Student: The target is the flagellar secretion chaperone FliS: MSPNKQHQAYQDNAVNTASGAELTLMLYNGCMKFVKQAIKDVEANHFEEKNTNIQKAQNIIQELIITLDPKIEISNQFLPLYDYMLFRLKEANINNNVEYLQEVLELITDFRDTWKQVILEIRKKQYAQGAHV

The starting minibinder is: SVISLKIKAAVVRDGYKAGLISEEEGKKLIKTQASELYDFMEKSGIPVDKLFSDNSDEVLNDVLDKFENQ

Folding the sequences together gives this model.
């Protein structure tokens, strides 16, 4: 039987240094979840739930806009793409259009999958460097 | 699509500008995640490392315009 040692693993500094990349990934995942549910809601004729889930997806995209770093020139690329997704979600909500929801889901998935690859490169480098120390 | 390539390039560049990845790691990710853009830039004689320069927003827009009109 191995005794477990409990460590105080939680520190205020760890929370303050949480990666902005991980927050962004969480937002993409949440947005995908609500868009996927909205597709199911339309197919099931659950239009109140569809409206709620589309609004939740839109709120997440607005949070992504708020988290854009104004020091990065790429912000001029992100904002029109996020605005396009907001517009398409609005059109999908009005028209109960699953194809528009699928379009938004594909765009969000491109963001999430690529960002996940960025995070994997960070983790790979950090663990390799930490193993030497 | 052009929109998909723009998303992928924008995310990789954001990772670089945030200091999360190096330029070399960024070029590798462009090659694997946005391969049509990578191949077009090489065919066109446009260095991929320009996507990580100070004027990269103008470079990306120009390259995507050329890619769309080929």
């Amino acid at each position: 039987m191995s005794p477990n040692k409990q460590h105080q693993a939680y520190q205020d500094n760890a929370v303050n240094t949480a990666s902005g990349a991980e927050l962004t990934l969480m937002l993409y995942n949440g947005c995908m979840k609500f868009v996927k549910q909205a597709i199911k809601d339309v197919e099931a004729n659950h239009f109140e739930e569809k409206n709620t889930n589309i609004q939740k997806a839109q709120n997440i995209i607005q949070e992504l806009i708020i988290t854009l770093d104004p020091k990065i020139e790429i912000s001029n690329q992100f904002l029109p793409l996020y605005d396009y997704m907001l517009f398409r979600l609005k059109e999908a909500n009005i028209n109960n259009n699953v194809e528009y929801l699928q379009e938004v889901l594909e765009l969000i998935t491109d963001f999430r999958d690529t960002w996940k690859q960025v995070i994997l490169e960070i983790r790979k480098k950090q663990y390799a460097q930490g193993a030497h120390v | 699509s052009v929109i998909s390539l723009k998303i992928k390039a924008a995310v990789v560049r954001d990772g670089y500008k945030a200091g999360l990845i190096s330029e070399e790691e960024g070029k590798k990710l462009i090659k694997t995640q946005a391969s049509e853009l990578y191949d077009f830039m090489e065919k066109s004689g446009i260095p991929v490392d320009k996507l990580f320069s100070d004027n990269s927003d103008e470079v990306l827009n120009d390259v995507l315009d050329k890619f769309e009109n080929q």

Tutor: The structures and binding changes alike come from a computational model rather than from measurement.

Student: What does the first trial, I7→Y/K8→I/K17→I in the binder, do to the interaction?

Tutor: It is predicted to loosen it. Helix 1 gains a ring and trades two positive charges for hydrophobic groups. Neither version has a reliable placement on FliS, so contacts cannot explain why. The starting design remains the baseline.

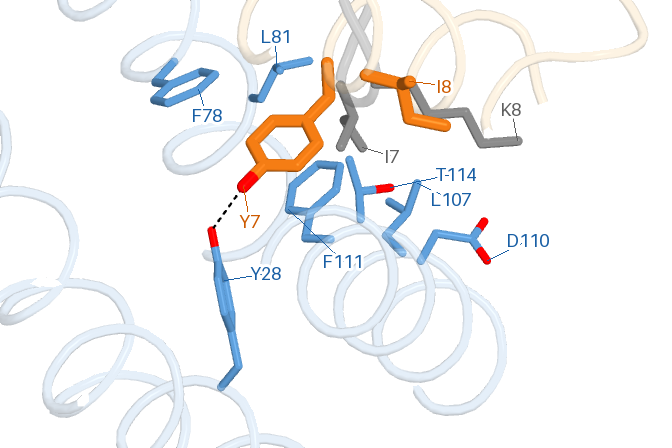
I7→Y/K8→I, with old side chains gray, new ones orange and target residues, including F78, L107 and F111, blue. The close-ups each come from a single predicted structure, whose polar contacts are dashed; the text counts only contacts that most of the models share.

Student: What would you expect E25→D/L60→D to do to binding?

Tutor: Probably weaken it, so neither is kept. An acid in helix 2 shortens, and a hydrophobic residue in helix 4 turns acidic. The placement stays uncertain, though aspartate generally suits helices poorly.

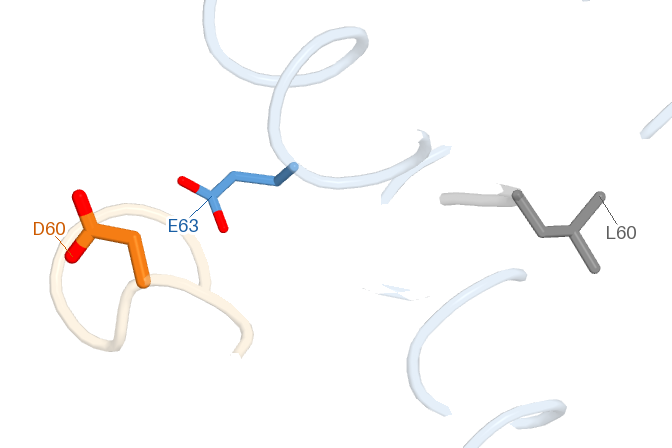
L60→D, shown with target E63.

Student: Is R13→K/L29→Y a stronger binder than the baseline?

Tutor: No, it is predicted to be weaker and is dropped. Position 13 in helix 1 keeps its charge and 29 in helix 2 becomes aromatic, without a dependable binding mode emerging.

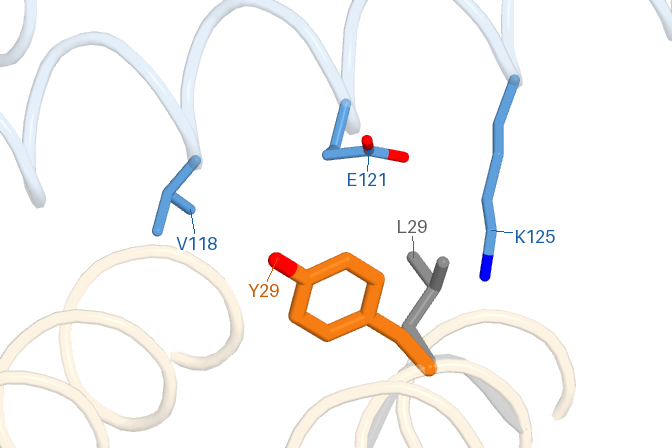
L29→Y, with target V118, E121 and K125.

Student: What follows from I7→M/V11→A/L20→G?

Tutor: Decline, the model says, so the baseline stands. Helix 1 gets a more flexible side chain at 7 and a smaller one at 11, while loop position 20 loses its own. Reduced hydrophobic surface may matter, but the interface is unresolved.

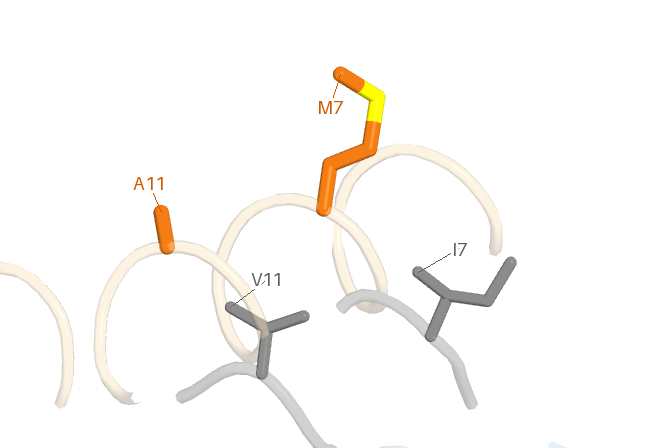
I7→M/V11→A, with no target residue near enough to draw.

Student: Before I order I7→W/K8→Y, does it hurt binding?

Tutor: Yes, predicted binding suffers, and the pair is discarded. Two bulky aromatics side by side on helix 1 still leave the binder without a convincing site.

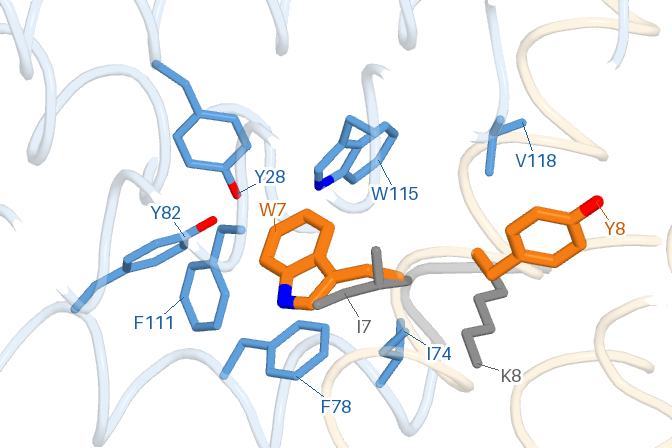
I7→W/K8→Y, with target residues including F78, F111 and W115.

Student: What does I3→K/I7→L do to the interaction?

Tutor: It loosens it in the model and is not kept. Helix 1 gains a charge at 3 and different branching at 7, but there are no trustworthy contacts to compare.

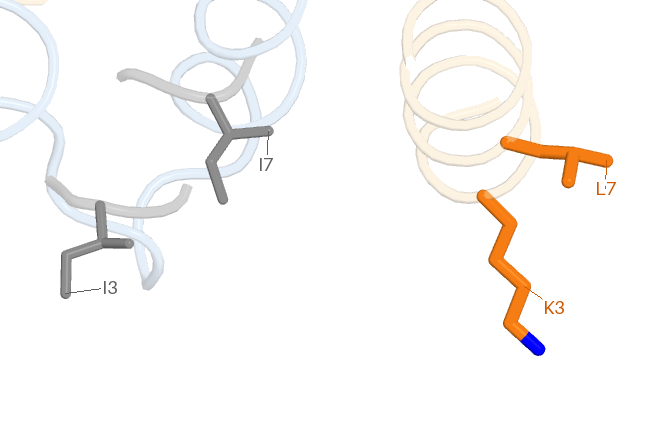
I3→K/I7→L, with no target residue within drawing distance.

Student: What would you expect from I3→L/R13→S/D57→E?

Tutor: Probably weaker binding, so the baseline holds. Helix 1 swaps one hydrophobic residue for another and loses a positive charge, while an acid in helix 4 lengthens. The complex is too uncertain to supply a reason.

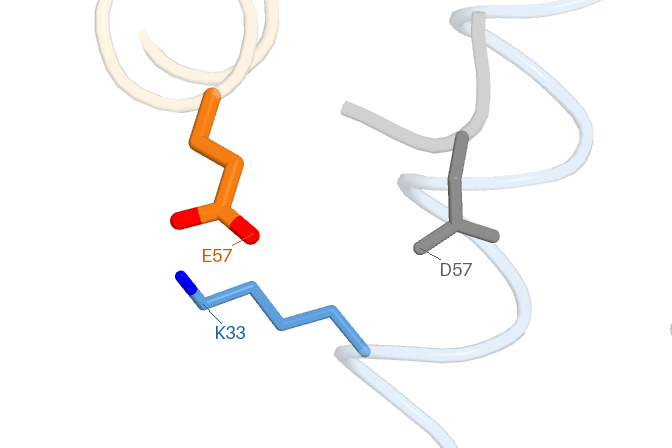
D57→E, shown with target K33.

Student: Does V11→F/D14→A bind more strongly than the baseline?

Tutor: No, its computed binding is weaker, and it is set aside. Adding a ring and removing an acid makes helix 1 more hydrophobic without settling where it docks.

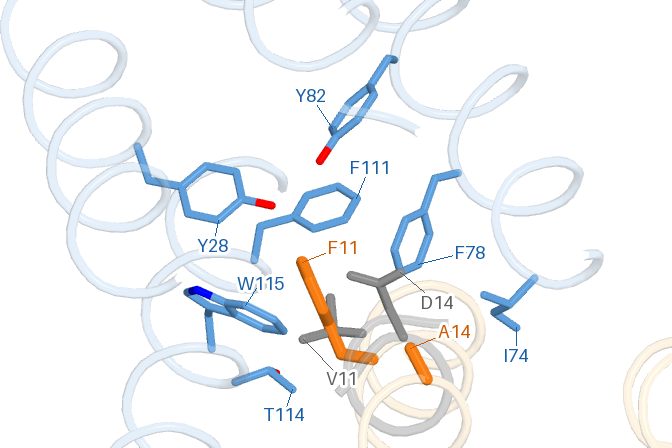
V11→F/D14→A, with target residues including I74, F78 and W115.

Student: How would you sum up I7→F/V12→H?

Tutor: A predicted decline, leaving the starting design in place. Two branched side chains on helix 1 become rings, and again no reliable interface explains the result.

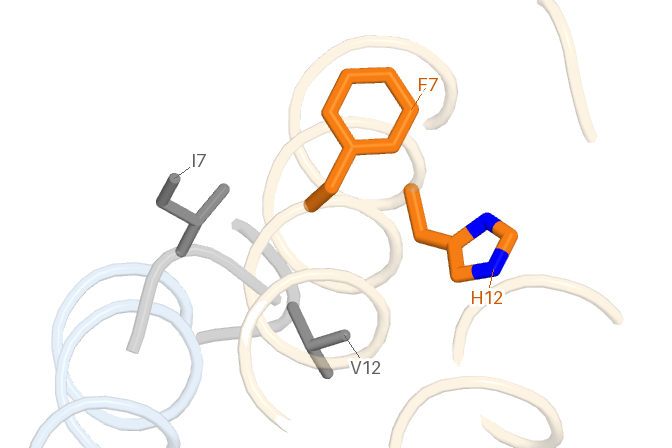
I7→F/V12→H, with no target residue close enough to show.

Student: Would A10→I/D65→E hurt binding?

Tutor: No, it is predicted to help greatly and becomes the baseline. The binder now docks convincingly, with I10 on helix 1 resting against target Q77 and F78. E65 on helix 4 makes no consistent target contact. The likely gain is isoleucine reaching hydrophobic surface that alanine cannot, although the mutations are not tested separately.

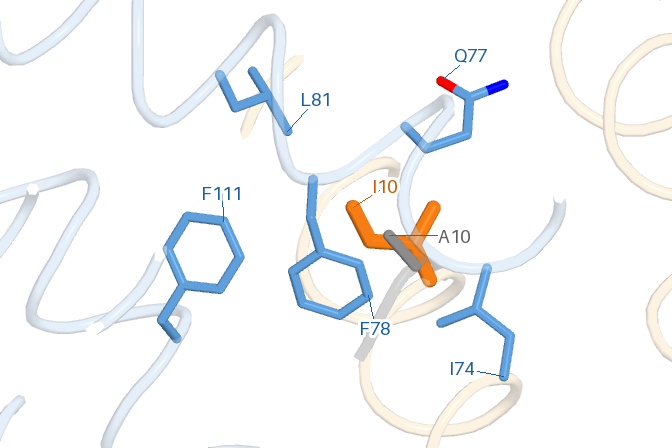
A10→I, with target residues including I74, Q77 and F78.

Student: What does S4→L/Q33→H do to the interaction?

Tutor: It loosens it sharply in the model and is rejected. In the baseline, S4 on helix 1 hydrogen-bonds to target D110, and Q33 on helix 2 lies against target Q117. The variant loses its defined placement. Leucine's side chain cannot make that hydrogen bond, but histidine may also fit poorly.

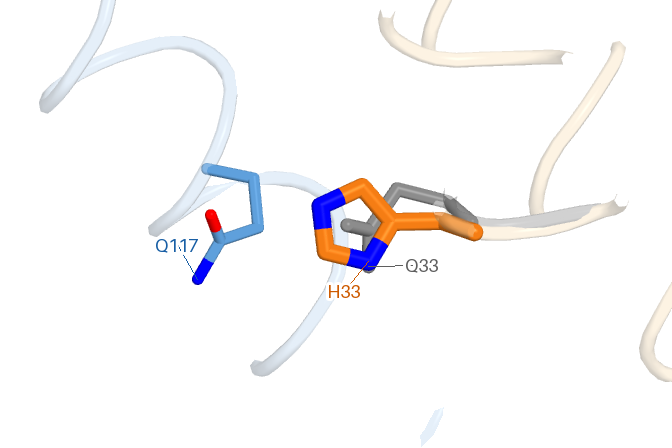
Q33→H, shown with target Q117.

Student: What would you expect K6→A/K17→R to do?

Tutor: Probably weaken binding a great deal, so both lysines on helix 1 stay. Binder K6 hydrogen-bonds to target Q77, while K17 has no regular partner. After mutation the docking becomes uncertain. Losing the bond is a plausible cause, though arginine may contribute.

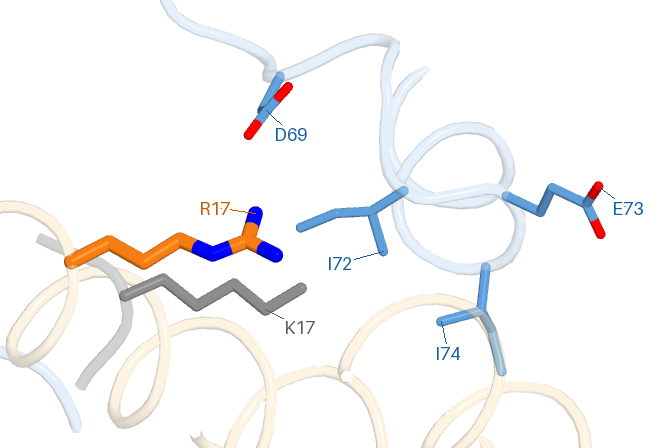
K17→R, with target D69, I72, E73 and I74.

Student: Is D57→N/D62→K/K66→L stronger than the baseline?

Tutor: No, it is predicted to be far weaker and is dropped. Of these helix 4 residues, only D57 steadily engages FliS, touching and hydrogen-bonding to target Q77. The variant has no dependable placement. Disturbing that contact could be responsible, as could changing three charges on one helix.

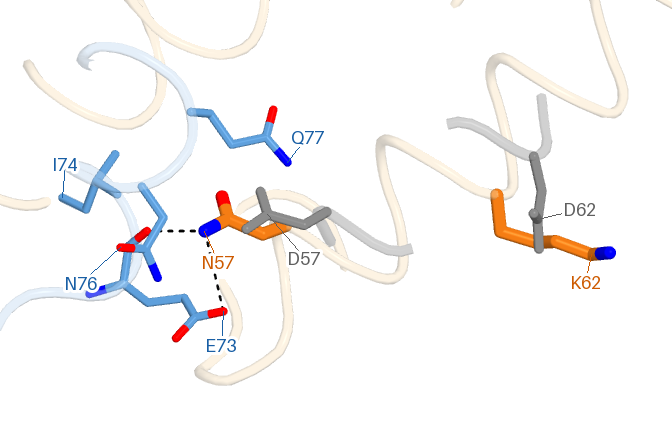
D57→N/D62→K, with target E73, I74, N76 and Q77.

Student: Briefly, what is the consequence of D14→A/S22→T?

Tutor: A predicted improvement, and the new baseline. On helix 1, D14 touches target F78, whereas A14 meets both I74 and F78. Loop residue 22 only grazes target K125 either way. Removing a charge beside hydrophobic residues probably helps. D14→A also appears in the unfavorable pairing with V11→F, so its partner or the presence of binder I10 may matter.

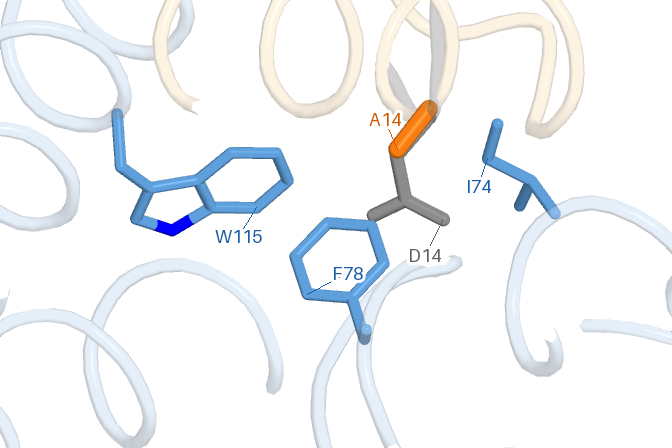
D14→A, with target I74, F78 and W115.

Student: Before I order R13→I/A14→L/A18→Q, does binding suffer?

Tutor: No, modelled binding improves, and all three helix 1 mutations join the baseline. L14 adds target I72 to alanine's contacts with I74 and F78. I13 meets target I74, as arginine does. Q18 brushes target T17, I72 and W115, where alanine has no steady contact. Binder K6, I10 and K17 also gain packing against target Q77, I74 and I72, respectively. Fuller coverage of the hydrophobic patch is a reasonable explanation, but no single mutation can take the credit.

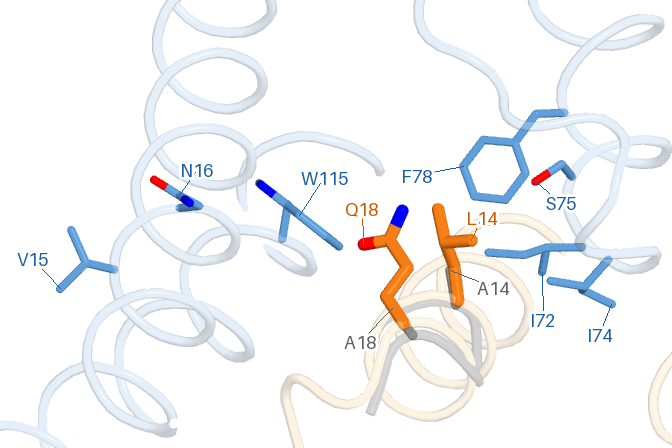
A14→L/A18→Q, with target residues including I72, I74, F78 and W115.

Student: What does I7→H/I21→D do to the interaction?

Tutor: It is predicted to loosen it, so the baseline stays. I7 on helix 1 sits against target L107, D110 and F111. The binder shifts, putting H7 against target F78, L81, F111 and T114. Loop residue 21 goes from skimming target V118, E121 and K125 to contacting I122.

Binder I3 gains contact with target Y84, and binder K8 touches and hydrogen-bonds to target T114. However, binder I10, V11 and K17 lose target I74, F111 and I72, respectively. Polar replacements may suit these largely hydrophobic surroundings poorly, and new contacts need not compensate for lost ones.

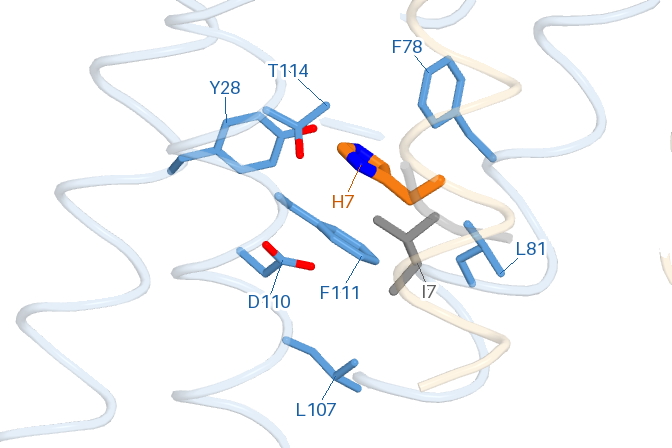
I7→H, with target residues including F78, L81, L107, F111 and T114.

Student: What would you expect of E25→F/D57→E?

Tutor: Probably little change in binding, so the baseline is retained. On helix 2, E25 forms a salt bridge with target K125 but lies near the negatively charged target E121. F25 loses both attraction and repulsion, which may cancel, and rests against E121.

On helix 4, E57 keeps packing and a hydrogen bond with target Q77, but loses the backbone bond and approaches the like charge of target E73. Also lost are binder K28's salt bridge to target E121, L29's contact with target V118 and N61's hydrogen bond to target Q77. The contacts do not explain why this costs so little.

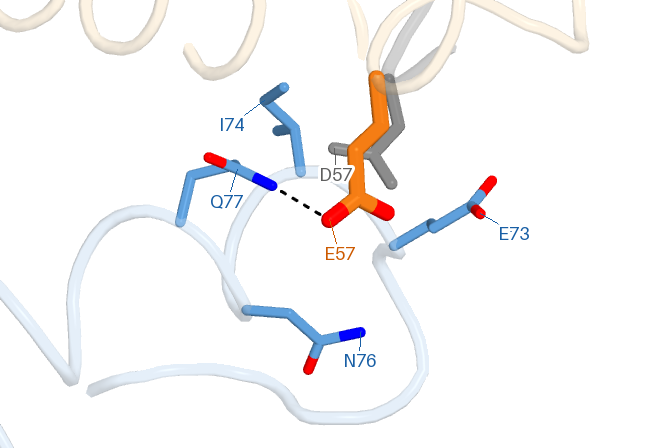
D57→E, with target E73, I74, N76 and Q77.

Student: Is E25→D/D57→E a stronger binder than the baseline?

Tutor: No, it is predicted to be about equivalent and is not adopted. D25 stops packing against target K125 but keeps the salt bridge and stays near target E121. E57 again holds target Q77 without the backbone bond, and now touches the like-charged target E73. Binder N61 again loses its bond to Q77. Both positions seem to tolerate a change in acid length.

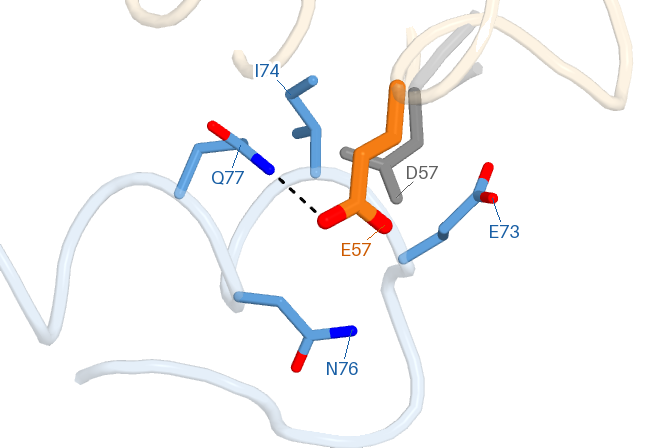
D57→E, shown alongside target E73, I74, N76 and Q77.

Student: Which design is best overall?

Tutor: The one carrying A10→I/R13→I/D14→L/A18→Q/S22→T/D65→E. It has a confidently modelled interface and is predicted to bind far better than the start.

Its sequence is: SVISLKIKAIVVILGYKQGLITEEEGKKLIKTQASELYDFMEKSGIPVDKLFSDNSDEVLNDVLEKFENQ

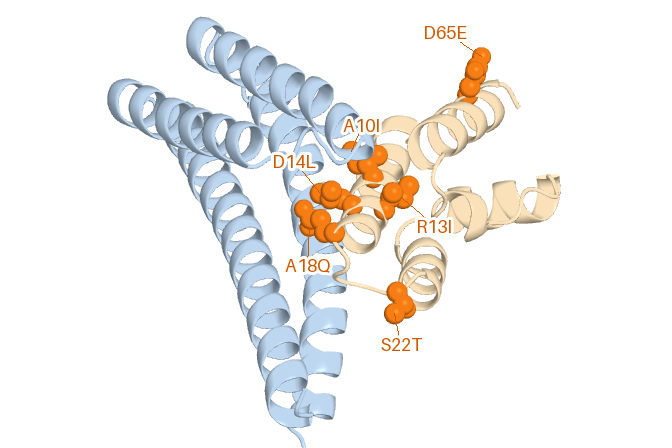
The whole final complex, with the target pale blue, the binder pale orange and side chains that differ from the start as orange spheres.

Student: What does FliS want from a binder?

Tutor: The predictions favor an aliphatic face on helix 1. Binder I10, I13 and L14 cover the target patch of I72, I74 and F78, while binder I7 and V11 extend the interface across target L107, F111 and W115. Binder L20 and L29 add packing around target V118.

Around this core, the predictions favor keeping polar partners: binder S4 for target D110, K6 and an acid at 57 for target Q77, and Q33 for target Q117. The salt bridges from binder E25 and K28 appear more negotiable.

They argue against a charge at binder position 14, polar replacements at 7 and 21, and removing the hydrogen-bonding groups at 4 and 6. No variant replacing I7 improves, including those with large aromatics. Since every trial combines mutations, each of these preferences remains an inference.